# Nanobody design against an Ltp-like helix-turn-helix protein

Target, a putative host cell surface-exposed lipoprotein with an Ltp-like HTH region, from Actinomycetes (possibly a single domain): MADPSVQLTGVVTSIEEHSEPNVHALSGPMVPLEPALTASQRNAVRTAKGYLDYTAFSRQGLIQQLAYEGFSTADATFAVDSITVDWNAQAAKAAKAYLDYSGFSRSGLIGQLEYEGYTPAQAAYGATAAGL

Starting nanobody (VHH): EVQLLESGGGEVQPGGSLRLSCAASGFIFSIYEMSWYRQAPGKQREWVSVIKLIGKTKYAESVKGRFTISRDNAKNTLYLQMSSLRAEDTAVYYCAKARKRFGSGNVDYWGQGTLVTVKP

Here is the predicted structure of the unmutated complex.
Amino acid sequence: MADPSVQLTGVVTSIEEHSEPNVHALSGPMVPLEPALTASQRNAVRTAKGYLDYTAFSRQGLIQQLAYEGFSTADATFAVDSITVDWNAQAAKAAKAYLDYSGFSRSGLIGQLEYEGYTPAQAAYGATAAGL
Amino acid sequence: EVQLLESGGGEVQPGGSLRLSCAASGFIFSIYEMSWYRQAPGKQREWVSVIKLIGKTKYAESVKGRFTISRDNAKNTLYLQMSSLRAEDTAVYYCAKARKRFGSGNVDYWGQGTLVTVKP
């Protein structure tokens, strides 16, 4: 459902119609500490974990990957931020994969990692951790 | 440099099957989404199928149920198994590498293509 040419396989239109029937007056003293996750949010978390198990991601790259899968940006952001991830370790994994495949200067590797959405600090950390 | 080399095209009768392969090099194959596109004579190139990083697949409606995309990350090879072929499947088929970085789905590189001809 993300952008590219692949999303044209079906007509998926969803315009949210705000037809507000009566909001039920449930009594007020309930104190929910956390709202339950929606099915979409649970699926987004599961999908994000699957991607992280497969390969390294930056935070922003993972959010964008989930949006490409058809999750709303809000659900994708929620899912990624609900998982405890060491983004420096992710940058190090990505840096090592790049160096195992090809040579890079330190600045070239940092540039590639930033292009993939790692912050400058994460990219610098990753390059150093990979030996540059 | 990125190279995508398709093979496996040829002539086939209606209802027949073919398996296309795309040998990939010059990039870390396993971290990119890979796609097949096709271009029939006189038509725009159109998307056929995509395989995502964790194995999820999507298909154009016109090929759903007849085509199967797969990949072998150990061999850096993308496949398209085509069955129940029809005359409208006649086209040059292209392997395509997605830009992956943000899941945009934009194509970064194309192969040279392999011709599939379904004879009437």

The site is largely helical and rich in tyrosine. One stretch of the target contributes Tyr51, Tyr54, Gln64, Gln65, Tyr68 and Glu69, with a loop from Thr55 to Ser58. Another contributes Tyr98, Tyr101, Gln112, Tyr115, Glu116 and Tyr118.

All structures and binding changes here are computed predictions, unconfirmed by measurement. Replacements are always in the binder, and numbering is sequential along each chain rather than by an antibody scheme.

## Round 1

Binding with p.Tyr32Phe is probably impaired. This removes a hydroxyl from CDR1, but neither the starting design nor the variant can be placed reliably on the target, so contacts offer no explanation. The starting design remains the parent sequence, the best so far.

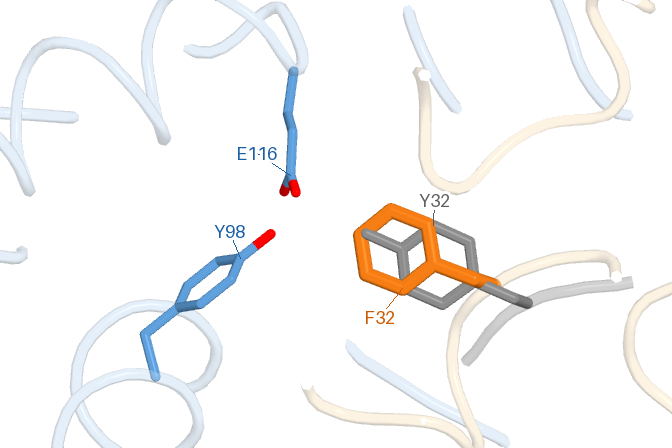
p.Tyr32Phe near target Tyr98 and Glu116, with the old side chain gray, the new one orange and target residues blue. In every panel, a dashed line is a polar contact in that particular model; the text goes by what most predictions agree on, which may be fewer bonds.

## Round 2

Together, p.Val50Met/p.Ile54Trp/p.Phe102Asn presumably make the binder inferior to the parent sequence. Two CDR2 side chains grow and CDR3 loses an aromatic ring. The binding mode stays uncertain, no single replacement can be blamed, and all are dropped.

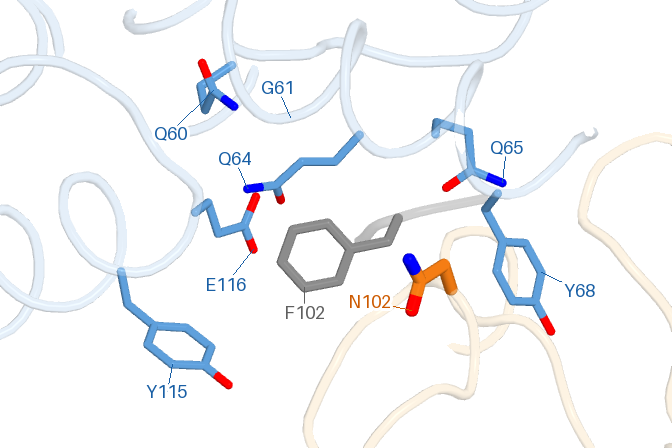
p.Phe102Asn near target Gln64, Gln65, Tyr115 and Glu116.

## Round 3

Adding p.Leu53Phe should make binding weaker. A ring replaces a branched side chain in CDR2, again without a dependable model to show why it fares worse. Leu53 stays.

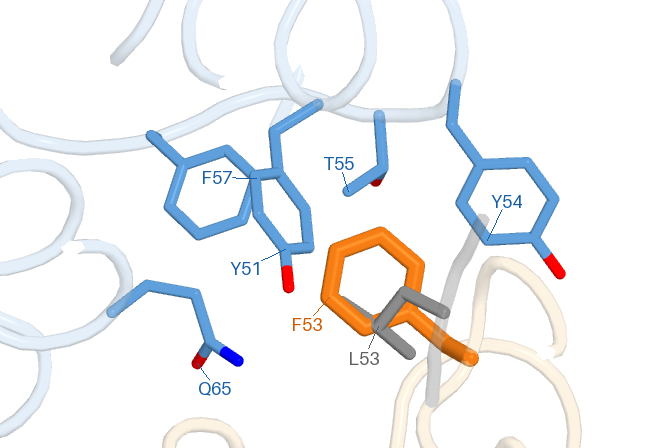
p.Leu53Phe near target Tyr51, Tyr54 and Phe57.

## Round 4

p.Glu33Gln is flagged for a possible large affinity gain. The binder now takes a defined position, with Gln33 in CDR1 hydrogen bonding to target Gln65 and resting against target Tyr68. Glutamine keeps the shape of glutamate but sheds its charge and can donate hydrogen bonds, which plausibly suits a patch that includes target Glu69. This becomes the parent sequence.

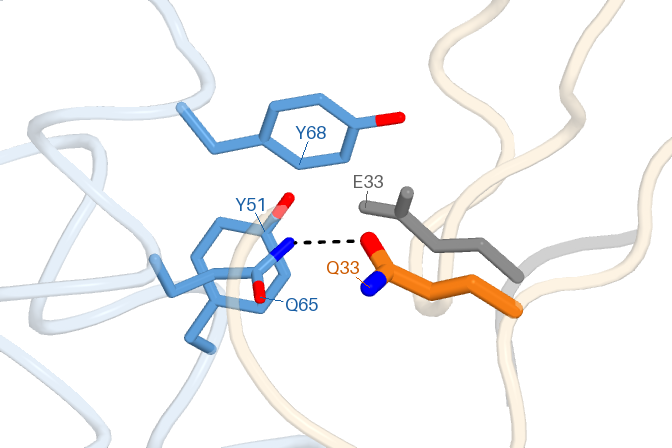
p.Glu33Gln with target Tyr51, Gln65 and Tyr68.

## Round 5

Introducing p.Gly26Asn/p.Ile31Gln/p.Gln33Met is predicted to decrease affinity sharply. In the parent sequence, the Gly26 backbone bonds to target Tyr101, Ile31 grazes target Thr55, and Gln33 bonds to target Gln65. The variant has no reliable placement and is discarded. Losing the Gln33 amide is a likely contributor, though it is not isolated.

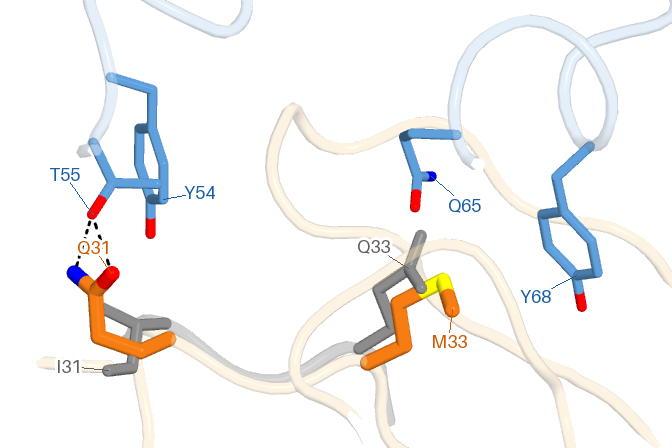
p.Gln33Met and p.Ile31Gln with target Tyr54, Thr55, Gln65 and Tyr68.

## Round 6

Grafting p.Ile54Leu/p.Lys100Ser onto the parent sequence improves its modelled grip. The binder shifts, and Leu54 in CDR2 keeps isoleucine's contacts with target Tyr51 and Tyr54 while also reaching target Gly50. In CDR3, Ser100 only brushes target Tyr115, as lysine does. Either leucine's different branching or the removal of a long, charged side chain could help. Both are carried forward.

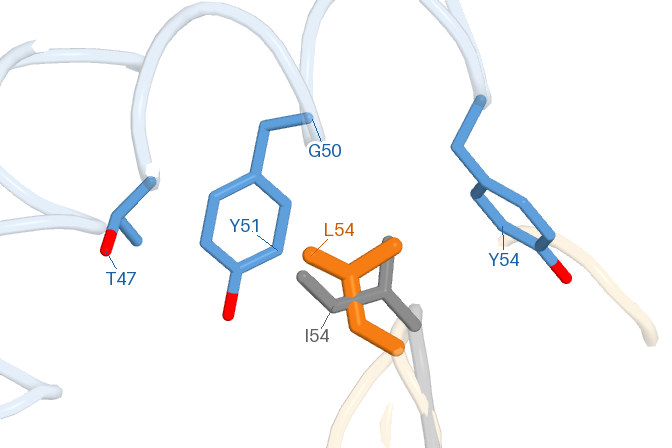
p.Ile54Leu with target Gly50, Tyr51 and Tyr54.

## Round 7

With p.Gln33Leu/p.Ser104Phe, severe impairment of binding is predicted. Both original residues lie against target Tyr68, and Gln33 also bonds to target Gln65. Leucine cannot supply that bond, and phenylalanine may crowd the tyrosine. The complex can no longer be modelled with confidence, and neither replacement is kept.

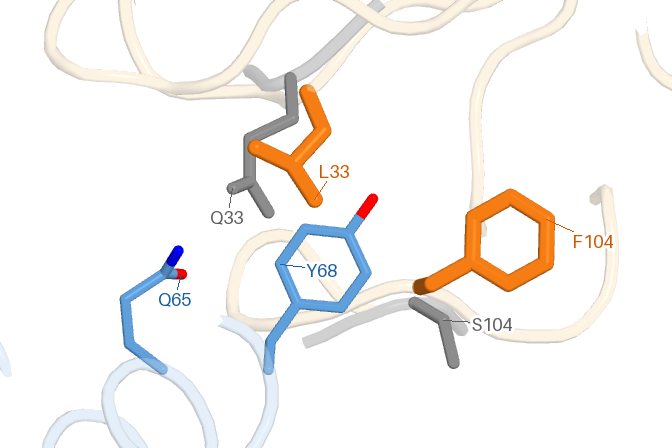
p.Gln33Leu and p.Ser104Phe with target Gln65 and Tyr68.

## Round 8

For predicted binding, p.Ile28Lys leaves the binder inferior to the parent sequence. Ile28 in CDR1 touches target Tyr98 and Tyr101, whereas lysine retains only Tyr101. The binder shifts, and its Gly26 and Phe27 lose their backbone hydrogen bonds to target Tyr101. A new bond from binder Arg101 to the backbone of target Ala56 apparently does not compensate. The parent sequence stands.

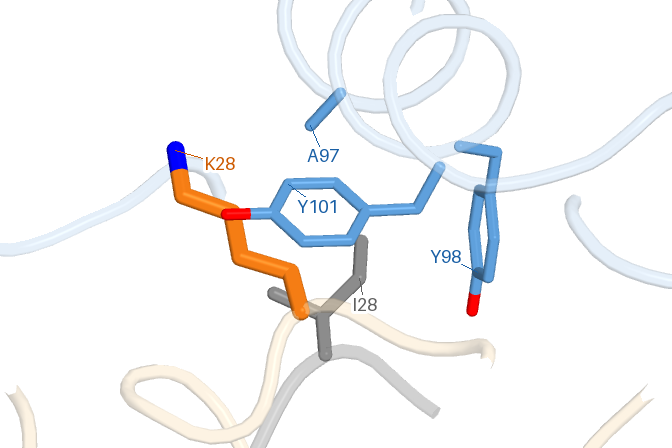
p.Ile28Lys with target Ala97, Tyr98 and Tyr101.

## Round 9

Adding p.Lys52Gly should make binding tighter. Lys52 in CDR2 forms a salt bridge with target Glu69, lies against target Tyr68 and bonds to its backbone. With glycine the binder resettles: its backbone at Gly52 and Lys56 bonds to Tyr68, Val50 meets the same residue, and Ile31 meets target Thr55.

Binder Leu53, Gly103 and Ser104 lose contacts with target Tyr51, Gln65 and Tyr68, respectively. Removing the long side chain may let CDR2 fit around Tyr68 well enough to outweigh these losses and the salt bridge. Gly52 is adopted.

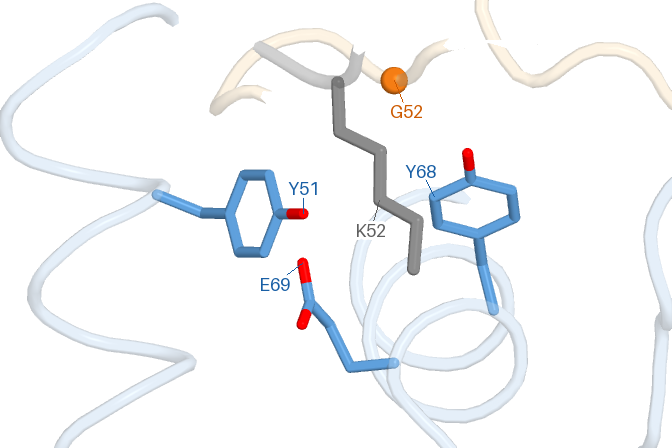
p.Lys52Gly with target Tyr51, Tyr68 and Glu69.

## Round 10

p.Ile28Lys/p.Tyr32Phe/p.Ser104Gly is flagged for a predicted affinity gain. As in round 8, binder position 28 loses target Tyr98, and the CDR1 backbone bonds to target Tyr101 disappear. Binder Ile31 also eases away from target Thr55. Phe32 still skims target Tyr98 but no longer Gln112, and position 104 has no lasting contact before or after.

The gains appear in CDR3, where Arg99 bonds to target Gln112 through both backbone and side chain, and Arg101 lies against target Tyr98. These may offset the losses, but no one replacement can take the credit. All three enter the parent sequence.

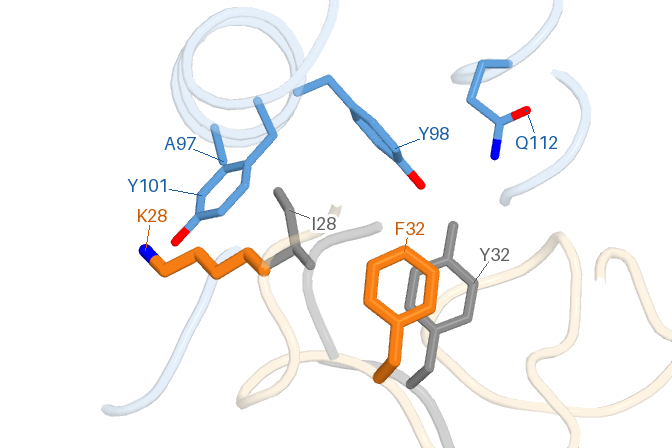
p.Ile28Lys and p.Tyr32Phe with target Tyr98, Tyr101 and Gln112.

## Round 11

Introducing p.Ile51Met decreases the computed affinity. Ile51 in CDR2 grazes target Tyr68, while methionine makes no stable contact. Binder Leu53 gains target Tyr51 and Phe57, but packing is lost between Gln33 and target Tyr68, and between Phe102 and target Gln65. The effect looks indirect, perhaps through the shape of CDR2. Ile51 stays.

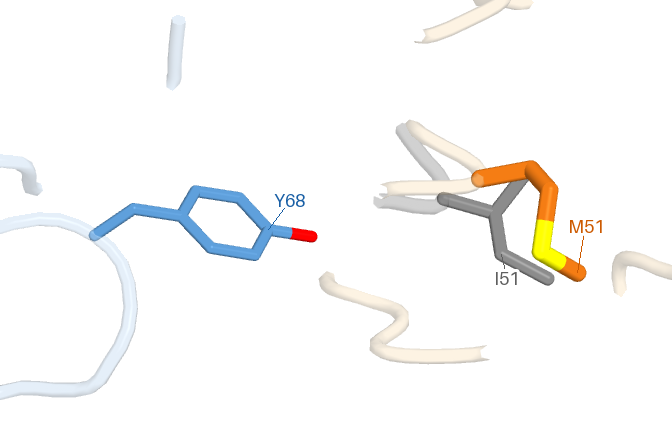
p.Ile51Met with target Tyr68.

## Round 12

Grafting p.Phe32Leu/p.Leu53Trp/p.Ser100Arg onto the parent sequence is expected to loosen its grip greatly. The original residues meet target Tyr98 (lightly), Tyr54 and Tyr115, respectively, and the variant finds no convincing position. Tryptophan and arginine may be too bulky beside these rings, though the three effects cannot be separated. None is kept.

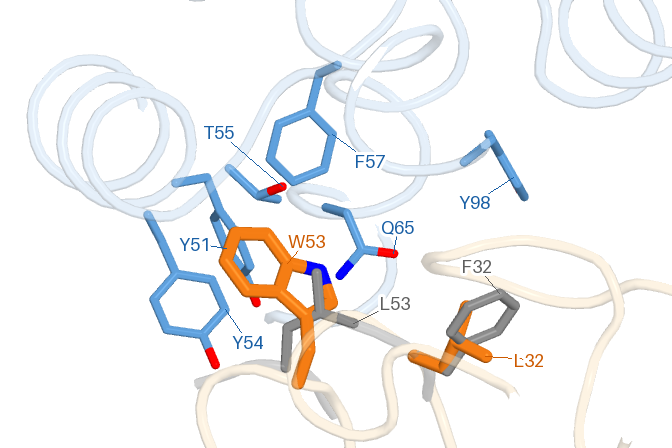
p.Leu53Trp and p.Phe32Leu, overlaid on the earlier design's pose, with target Tyr51, Tyr54, Phe57 and Tyr98.

## Round 13

For p.Lys28Ile/p.Gln33Glu, the prediction is strongly impaired binding. Ile28 keeps target Tyr101 and adds Ala97, but Glu33 hardly reaches target Tyr68. Binder Gly52 and Lys56 lose their backbone bonds to that tyrosine, and Lys56 its packing too. New bonds from binder Arg101 to target Thr55 and from Gly103 to target Gln65 do not rescue the design. Given round 4, the restored negative charge is the likelier cause. The pair is dropped.

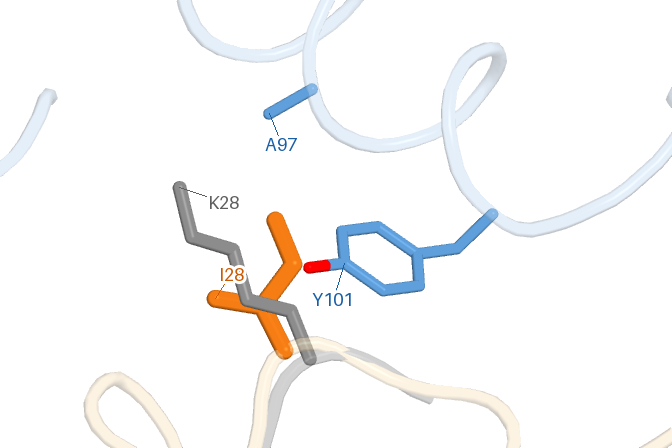
p.Lys28Ile with target Ala97 and Tyr101.

## Round 14

In binding terms, p.Ile31Val/p.Arg99Lys presumably leaves the binder on par with the parent sequence. Val31 trades glancing contacts with target Tyr54, Thr55 and Ala97 for firmer contact with Thr55. Lys99 keeps the backbone bond to target Gln112 and the contact with Tyr115, but its side chain now rests against Gln112 instead of bonding to it. These conservative replacements may each be neutral or may cancel. The parent sequence is unchanged.

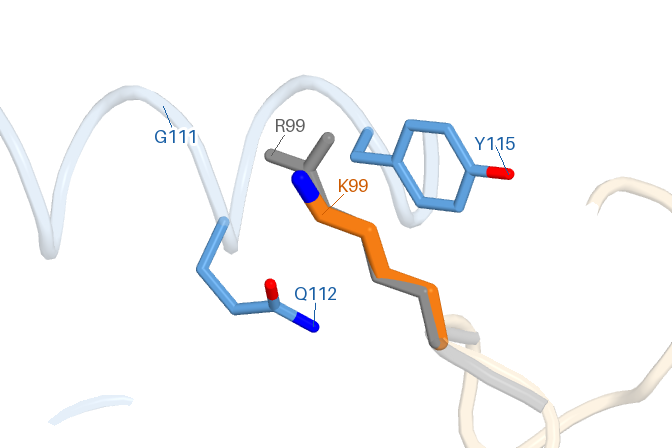
p.Arg99Lys with target Gly111, Gln112 and Tyr115.

## Round 15

Adding p.Ile51Val should make little difference to binding. Valine brushes target Tyr68 as isoleucine does, and binder Gln33 regains its bond to target Gln65. Set beside methionine in round 11, this suggests that a beta-branched side chain suits the position. Ile51 is retained.

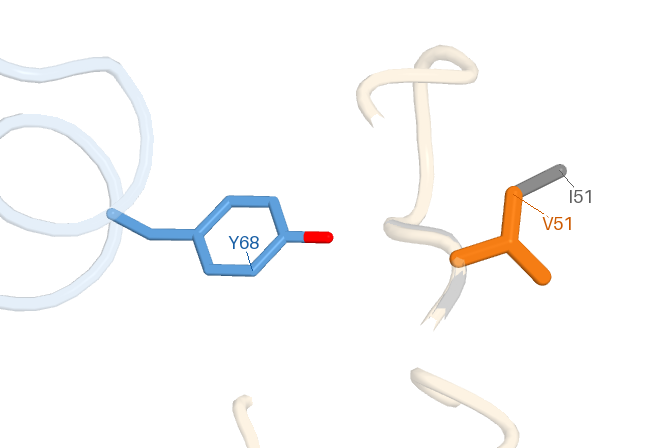
p.Ile51Val with target Tyr68.

## Round 16

p.Lys28Leu is flagged for a predicted affinity loss. Leucine keeps target Tyr101 and adds Ala97 and Tyr98, while binder Ile31 settles against target Thr55. However, binder Arg101 loses its contact with target Tyr98 and its backbone bond to Glu116, and Arg99 loses its side-chain bond to target Gln112. Leucine may compete with CDR3 for Tyr98, gaining local packing at the expense of hydrogen bonds. Lys28 stays.

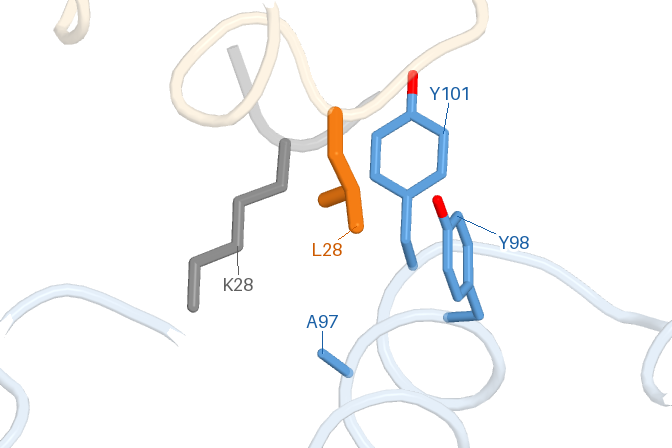
p.Lys28Leu with target Ala97, Tyr98 and Tyr101.

## Round 17

Introducing p.Ile31Val/p.Ala98Pro/p.Asn106Asp increases the predicted affinity. Val31 again exchanges light contacts for a firmer one with target Thr55. In CDR3, Asn106 only grazes target Tyr115, whereas Asp106 bonds to it through the backbone. Neither Ala98 nor Pro98 holds a target contact, though proline may stiffen the loop. Val31 also appears in the neutral round 14, which hints at a role for the CDR3 replacements without proving it. All three are kept.

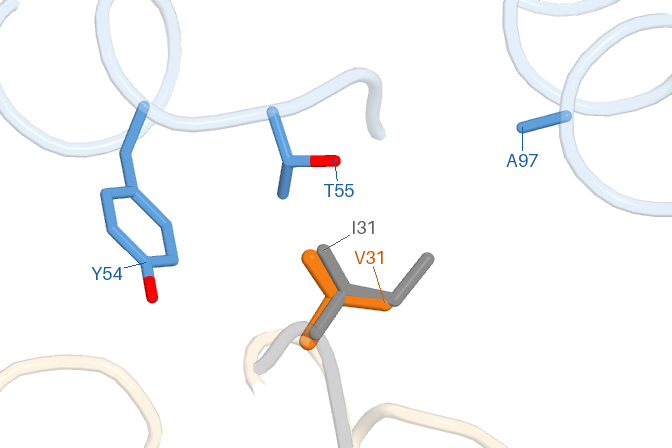
p.Ile31Val with target Tyr54, Thr55 and Ala97.

## The resulting design

The best design overall comes from round 17 and is predicted to bind far better than the start: EVQLLESGGGEVQPGGSLRLSCAASGFKFSVFQMSWYRQAPGKQREWVSVIGLLGKTKYAESVKGRFTISRDNAKNTLYLQMSSLRAEDTAVYYCAKPRSRFGGGDVDYWGQGTLVTVKP

It carries p.Ile28Lys/p.Ile31Val/p.Tyr32Phe/p.Glu33Gln in CDR1, p.Lys52Gly/p.Ile54Leu in CDR2, and p.Ala98Pro/p.Lys100Ser/p.Ser104Gly/p.Asn106Asp in CDR3. Its interface is modelled with confidence.

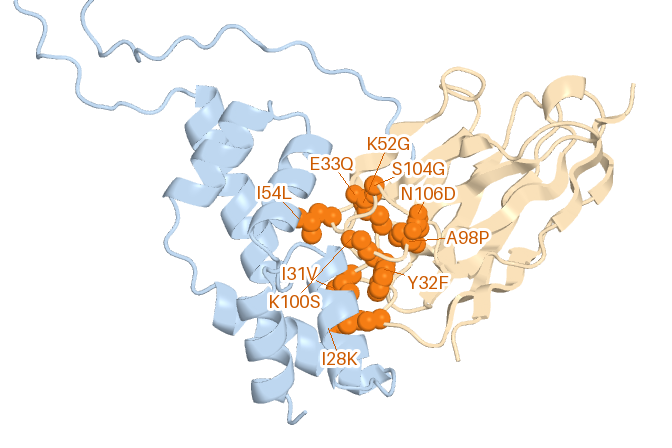
The final complex, with the target pale blue, the binder pale orange and side chains that differ from the start as orange spheres.

## What this target wants

The predictions favor a binder that surrounds target Tyr68. The clearest preference is for a neutral amide at binder position 33, which touches that tyrosine and bonds to target Gln65. Glycine is favored over lysine at 52, with binder Val50, Lys56 and Lys58 completing the patch. Nearby, binder Leu53 and Leu54 offer medium-sized aliphatic side chains to target Tyr54, and Leu54 also covers target Tyr51.

CDR3 supplies a polar network. Its Arg99 bonds to target Gln112, and its Arg101 forms a salt bridge with target Glu116 and bonds to Ala56 and Tyr118. Binder Phe102 lies against target Phe57, Gly61, Gln65 and Glu116, while the small Ser100 and the Asp106 backbone engage target Tyr115. These roles rest mainly on modelled contacts, since none of these positions is varied alone.

The predictions disfavor glutamate at binder position 33 and methionine at 51. Less directly, they argue against hydrophobic residues at 33 and aromatic ones at 53. Position 28 depends on context: lysine alone fares worse than isoleucine, yet beats leucine once binder Arg101 lies against target Tyr98. Extra hydrophobic contact there is not favored when it costs CDR3 its hydrogen bonds.